# Side-chain recognition between a minibinder and a phage protein

The target was a phage protein with this sequence: MPEEKLIEPAEVVRDEHGYWYHPDIPDFDEDAEAWKAWLAVQGLTAVGWHMDSDLDSHPYWEDGEAHCLGWEPETPQAYNWFLLGIFDTDDGPYVQWATREVQL

The starting minibinder had this sequence: SLARVLRVALKVRRLVHRLMRERYPALVAENRANKGGPPSPAFRRARAEVKAEAIERLIAEEGLSPAESAALRRYLGRRYPYT

Predicted structure:
């Protein structure tokens, strides 16, 4: 029986729009329950925030440019977080981090 | 067309950004201070209301057809399970 492979940090190479997706994360579409179940199988805690939480201005808002270049989100404090992605959403660019060190 | 729908979607997001800062600066400030944590129920409600208003405004201003309007609402109404 194949075991679920645990994802590990991957090399981050942001594209021409500043986006990046961890290659080993499944596409959950709109299925929040599948996402939560997958995180549990992975032993991961995820946190994230929109670019709007970091920056007051950016060409994305000021000039209608569909990119997040120049936004350099910092790793959350504590624990060993690794990047899951930097991607656009209906509320603007979003960064997502994960760690296995928060489990209780 | 799809390209037109995507351009209007970006205009909606720009308008939401501006309106949130104009109408709910305290909620925006609180959300920024709580970076990495879940947005408050009040913030989520305010943003949802502003987004709904912005969508209808841009539909009217851009003169989108019924098909384009449906596509815009679908695109901007997708749930992101991780957000």
């Amino acid at each position: 029986m194949p075991e679920e492979k645990l994802i590990e940090p991957a090399e981050v190479v942001r594209d021409e729009h500043g986006y990046w997706y961890h290659p080993d994360i499944p596409d959950f579409d709109e299925d929040a329950e599948a996402w939560k179940a997958w995180l549990a199988v992975q032993g991961l805690t995820a946190v994230g925030w929109h670019m709007d939480s970091d920056l007051d201005s950016h060409p994305y808002w000021e000039d209608g440019e569909a990119h997040c270049l120049g936004w350099e989100p910092e790793t959350p404090q504590a624990y060993n977080w690794f990047l899951l992605g930097i991607f656009d959403t209906d509320d603007g660019p979003y960064v997502q981090w994960a760690t296995r060190e928060v489990q209780l | 067309s799809l390209a037109r729908v995507l351009r209007v979607a970006l205009k909606v997001r720009r308008l939401v950004h501006r309106l949130m800062r104009e109408r709910y600066p305290a909620l925006v400030a609180e959300n920024r201070a709580n970076k990495g944590g879940p947005p408050s129920p009040a913030f989520r409600r305010a943003r949802a209301e502003v987004k709904a208003e912005a969508i209808e405004r841009l539909i009217a201003e851009e003169g989108l057809s019924p098909a384009e309007s449906a596509a815009l609402r679908r695109y901007l109404g997708r749930r992101y399970p991780y957000t």

All structures and outcomes described here were computed from models of the binding interface, and none was measured.

## The first two helices and the target surface facing them

The first variant carried R13K in helix 1. Binder Arg13 had formed a salt bridge with target Asp88, hydrogen-bonded to Tyr60 and the backbone of Thr89 and Asp90, and rested against Asp90. Our calculations indicated that the swap strongly favored complex formation, and the variant became the reference, the design on which further swaps were made and judged. Lys13 kept these contacts, apart from the bond to the Asp90 backbone, and also packed against Tyr60. Its compact ammonium group may have fitted this acidic site better than a broad guanidinium.

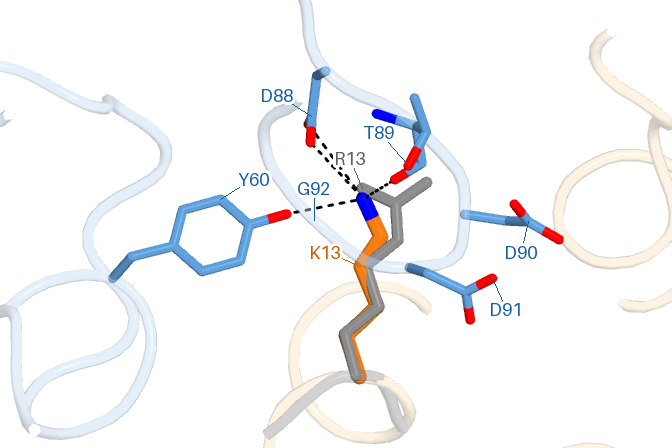
R13K, with the old side chain in gray, the new one in orange, and target residues including Tyr60, Asp88, Thr89 and Asp90 in blue. The close-ups each come from a single predicted structure, whose polar contacts are dashed; the text follows the consensus of the predictions, so the two can differ.

In helix 2, R32A removed an arginine that had paired with target Asp56, touched Ser53 and hydrogen-bonded to the backbone of Asp52 and Leu55. The predicted verdict was essentially unchanged binding, so the reference stood. The alanine reached only Ser53, but binder His17 and Arg21 now engaged target Asp56, perhaps making up for the loss.

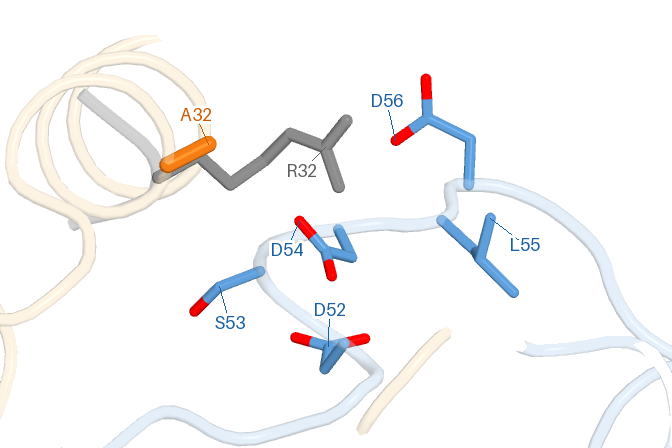
R32A beside the target stretch from Asp52 to Asp56.

L10V and R14K were made together. Binder Leu10 had lain against target Tyr60, Gly64 and Ala66, while binder Arg14 had contacted Trp61 and Gly64 and hydrogen-bonded to the backbone of Trp61 and Glu62. Computed scoring placed the pair below the reference. Val10 had no lasting contact with the target, whereas Lys14 still reached Trp61 and the Glu62 backbone. Lost nonpolar packing at position 10 was a plausible cause, although the swaps were not separated.

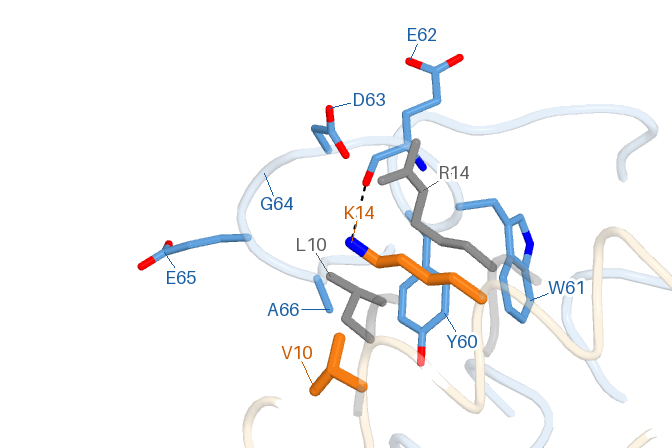
L10V and R14K along target residues Tyr60 to Ala66.

The next variant combined H17I with K35Y. Binder His17 had hydrogen-bonded to target Asp52 and leaned on Trp61; binder Lys35, in a loop, had touched Trp49 and Ser53 and formed a salt bridge with Asp54. The calculations indicated that the pair strongly disfavored complex formation, and it was set aside. The binder could not be placed reliably, leaving its new contacts unknown. Removing polar partners for both aspartates may have been costly, but neither swap could be blamed alone.

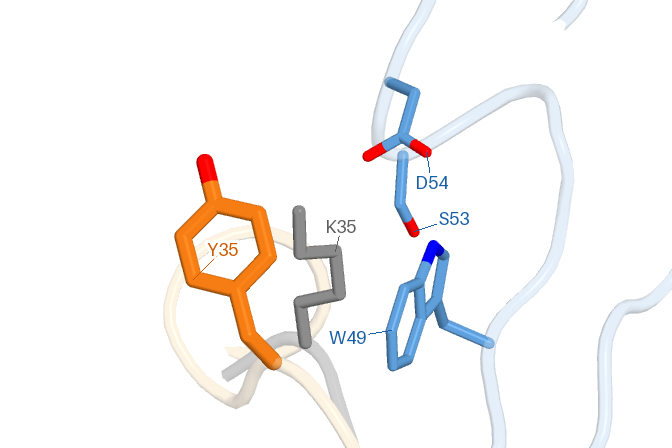
K35Y with target Trp49, Ser53 and Asp54.

## Packing against target Asp90, Tyr60 and Ser53

In helix 4, L76V shortened a leucine that had rested on target Asp90. The computed verdict was reduced binding, and leucine stayed. Val76 only grazed Asp90, which suggested that it was too short to fill the space between helix and target loop.

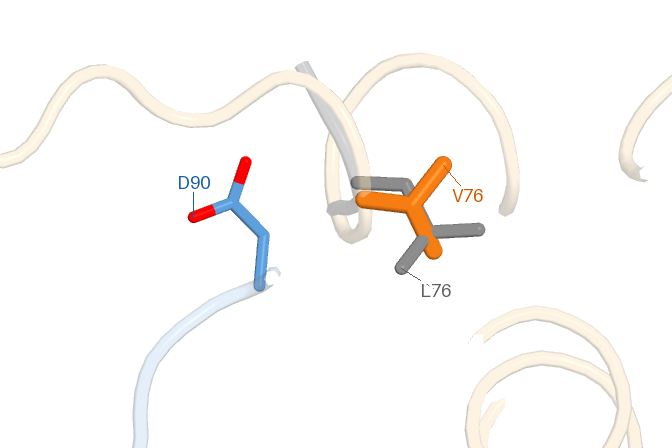
L76V opposite target Asp90.

L10I replaced the binder leucine lying against target Tyr60, Gly64 and Ala66 with its isomer. Scoring of the model put it below the reference. Ile10 retained Gly64 and Ala66 but lost Tyr60. Because the side chains are equal in size, shape was the likely issue: isoleucine, like valine, branches next to the backbone and carries less bulk at its tip.

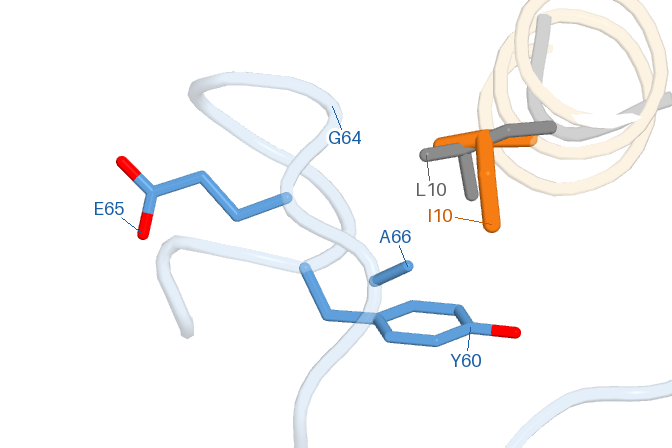
L10I near target Tyr60, Gly64, Glu65 and Ala66.

N31Q lengthened a helix 2 residue that had only brushed target Ser53. Our calculations found the swap neutral toward complex formation, and it was not kept. Gln31 remained just as marginal, probably too peripheral to matter. Elsewhere, binder Arg32 gained a hydrogen bond to the target Asp54 backbone, and binder Tyr82 lost its backbone bond to Tyr94.

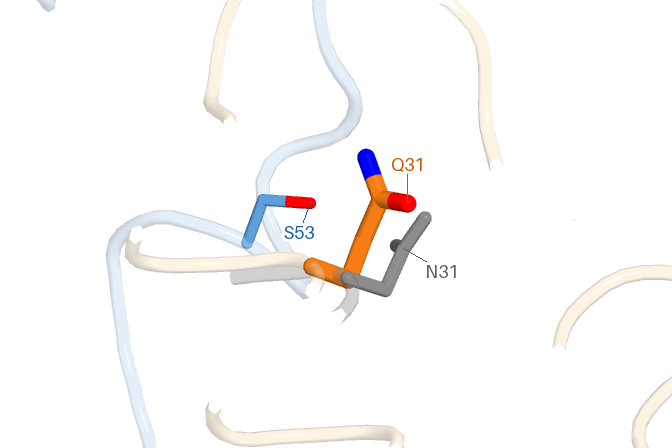
N31Q next to target Ser53.

## The helix 1 face and the surface of helix 3

H17K was paired with Y82F. Binder His17 had contacted target Asp52 and Trp61; Tyr82, in the binder's tail, had nestled among target Trp35, Phe87, Tyr94 and Gln96, with a backbone hydrogen bond to Tyr94. The predicted verdict was little change in binding, and neither swap was retained. Lys17 formed a salt bridge with Asp52 and still touched Trp61. Phe82 kept only its packing with Phe87 and Tyr94, and binder Thr83 lost touch with Tyr94. A gain at one site may have offset a loss at the other, or both may have mattered little.

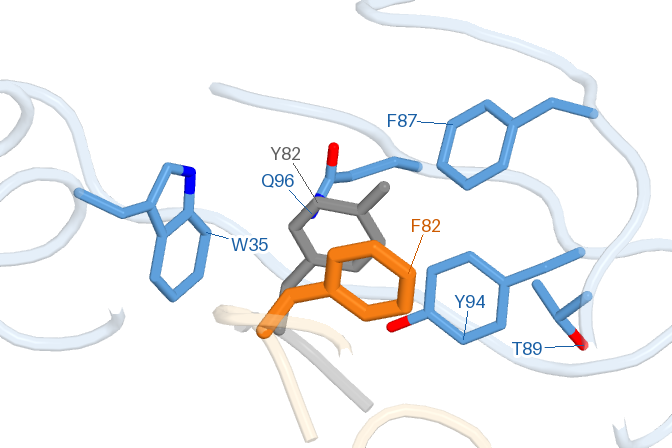
Y82F among target Trp35, Phe87, Thr89, Tyr94 and Gln96.

H17R changed only the binder histidine that had bonded to target Asp52 and leaned on Trp61. The calculations indicated that it favored complex formation, and it joined R13K in the reference. Arg17 lay against both residues, formed a salt bridge with Asp52 and hydrogen-bonded to the Asp56 backbone. Positive charge combined with long reach probably suited this acidic patch; lysine had offered the charge without that backbone bond.

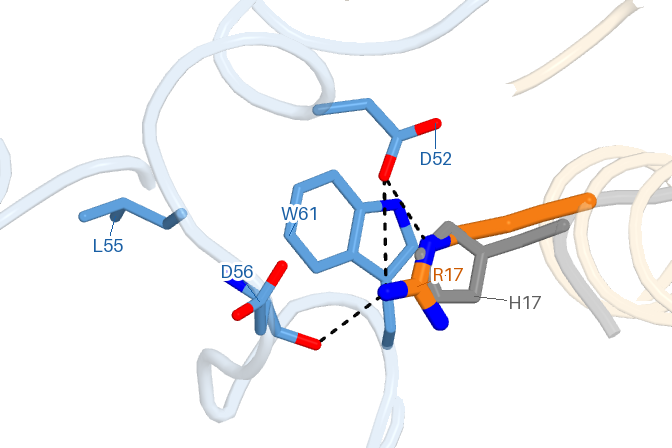
H17R with target Asp52, Leu55, Asp56 and Trp61.

L10M put an unbranched chain where binder Leu10 had met target Tyr60, Gly64 and Ala66. Computed scoring placed it level with the reference, which kept its leucine. Met10 preserved the same contacts, consistent with a need for a nonpolar side chain able to reach Tyr60, as valine and isoleucine had not.

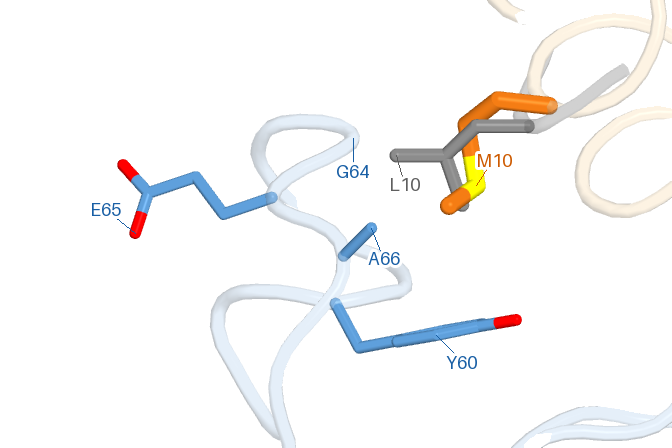
L10M facing target Tyr60, Gly64, Glu65 and Ala66.

In helix 3, E61R reversed the charge of binder Glu61, which had no persistent target partner. The modelled verdict was unchanged binding, and the swap was dropped. Arg61 found no partner either, so added positive charge apparently offered little at a distance from the target's carboxylates.

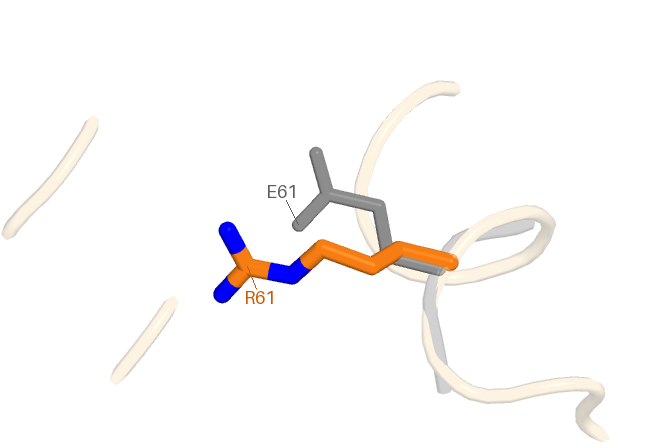
E61R on the binder, with no target residue close enough to be drawn.

R14M removed the charge from the binder residue that had touched target Trp61 and Gly64 and bonded to the backbone of Trp61 and Glu62. Our calculations indicated a neutral effect on complex formation, and arginine stayed. Met14 gave up the hydrogen bonds but kept the packing, suggesting that a long, flexible chain supplied much of what this position contributed.

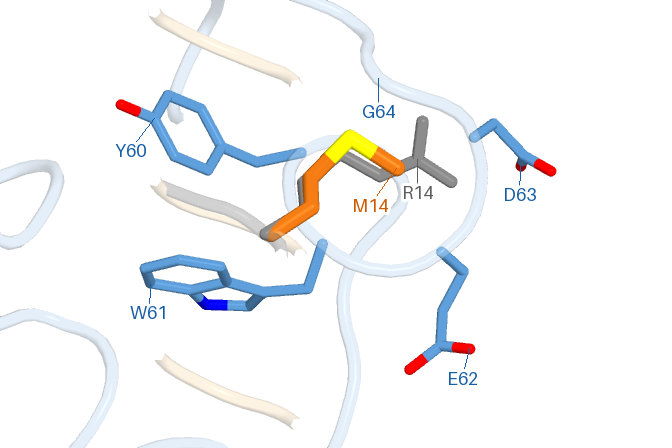
R14M alongside target residues Tyr60 to Gly64.

## The binder's tail and the helices at the interface

R14H was combined with R78G. Binder Arg14 had engaged target Trp61, Glu62 and Gly64, while Arg78, in the binder's tail, had formed a salt bridge with target Asp29 and rested on Glu30. The predicted verdict was greatly reduced binding, and the reference held. His14 touched Trp61 and bonded to the Tyr60 backbone; Gly78 made only a backbone hydrogen bond to Asp90. Contacts shifted elsewhere too: binder Tyr80 traded Asp90 for Phe87, binder Tyr82 gained His50 and Asp91, and binder Leu10 lost Ala66. Losing a charged anchor may have displaced the tail, although the histidine could also have contributed.

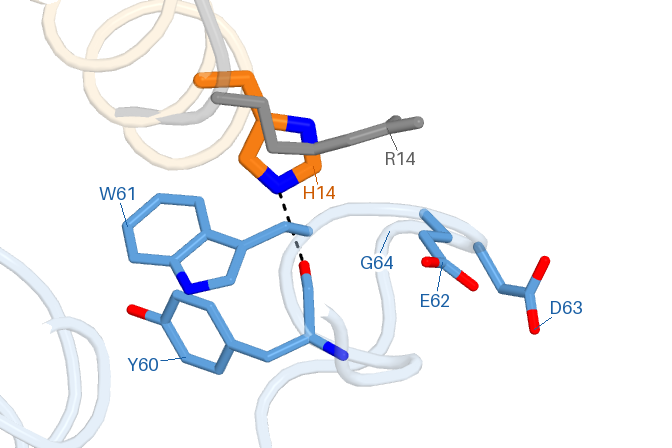
R14H beside target residues Tyr60 to Gly64.

Another variant joined L76F to Y82G. In the reference, binder Leu76 had only skimmed target Asp90, and binder Tyr82 had lain against Phe87, Thr89 and Tyr94. Scoring of the predicted complex placed the pair above the reference, and both swaps were carried forward. Phe76 packed against Asp90, as did neighboring binder Tyr75, while the Gly82 backbone hydrogen-bonded to target Tyr94 and Gln96. Binder Lys51 and Arg78 gained salt bridges with target Asp91 and Glu30, respectively. Fuller packing by the ring, a more pliable tail, or both could have been responsible.

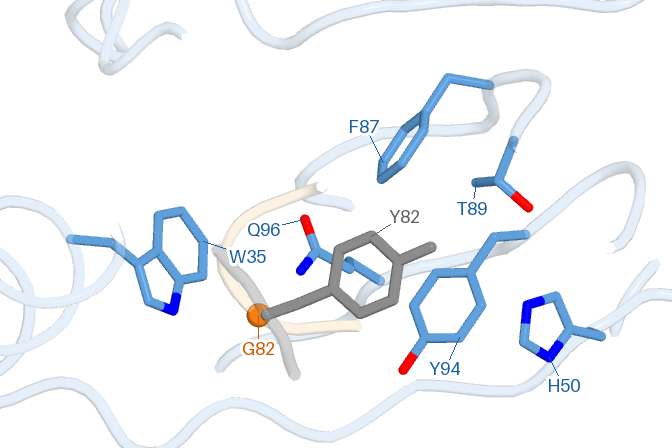
Y82G amid target Trp35, His50, Phe87, Thr89, Tyr94 and Gln96.

## Helix 1 opposite target Asp52 and Asp88

R17V replaced the binder arginine that had paired with target Asp52, touched Trp61 and bonded to the Asp56 backbone. The calculations indicated that it disfavored complex formation, and it was not adopted. Val17 met Ser53 and Trp61 but offered no polar group, and binder Arg21 and Arg32 also lost their bonds to Asp52, with Arg21 turning to Ser53 and Asp54. Depriving Asp52 of its partners was the likely cost.

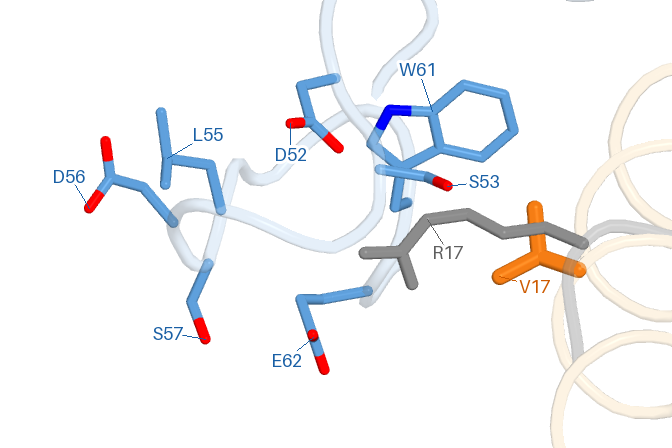
R17V with target residues including Asp52, Ser53, Asp56 and Trp61.

K13R restored arginine where binder Lys13 had paired with target Asp88, touched Asp90 and hydrogen-bonded to Tyr60 and the Thr89 backbone. The computed verdict was reduced binding, so lysine remained. Arg13 made the same contacts, which therefore did not explain the result, but the preference agreed with the first variant.

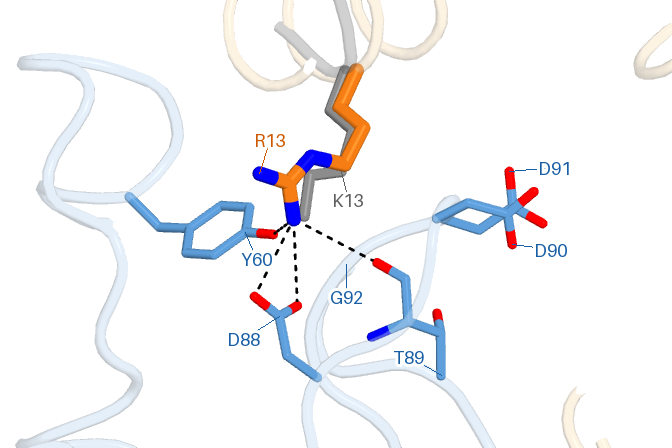
K13R with target Tyr60 and the stretch from Asp88 to Gly92.

## What the target asks of a binder

The best design carried R13K, H17R, L76F and Y82G. It ranked far above the start in the predictions, and its interface was modelled with confidence.

Its sequence was: SLARVLRVALKVKRLVRRLMRERYPALVAENRANKGGPPSPAFRRARAEVKAEAIERLIAEEGLSPAESAALRRYFGRRYPGT

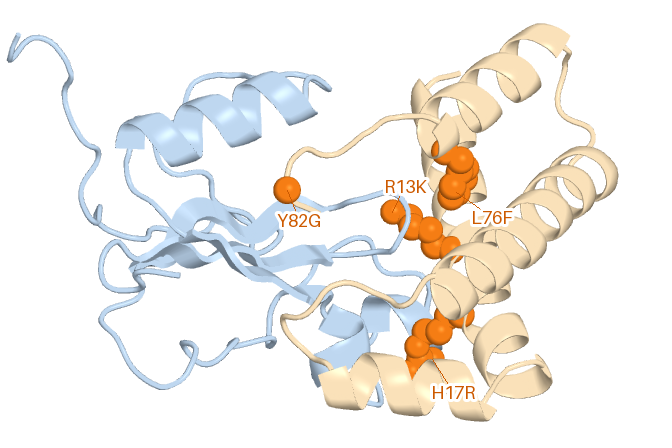
The whole final complex, with the target in pale blue, the binder in pale orange and the side chains that differ from the start as orange spheres.

The predictions favored positive side chains placed directly against the target's carboxylates, with the shape chosen for each site: lysine at binder position 13 for Asp88, and arginine at 17 for Asp52. Binder Arg21, Arg32, Lys35, Arg47, Lys51 and Arg78 extended this charged network, although Arg32 was dispensable when tested and the others were never changed alone.

For packing, the models preferred leucine or methionine at binder position 10, reaching target Tyr60, and accepted arginine or methionine at 14, against Trp61. They also favored the combination of phenylalanine at 76, against target Asp90, with glycine at 82, whose backbone met Tyr94 and Gln96.

The predictions argued against β-branched residues at binder positions 10, 17 and 76, and against arginine at 13. The largest predicted losses came from paired swaps that removed Lys35 or Arg78, so both are prudent to keep, whereas extra positive charge away from the interface, at position 61, brought no computed benefit.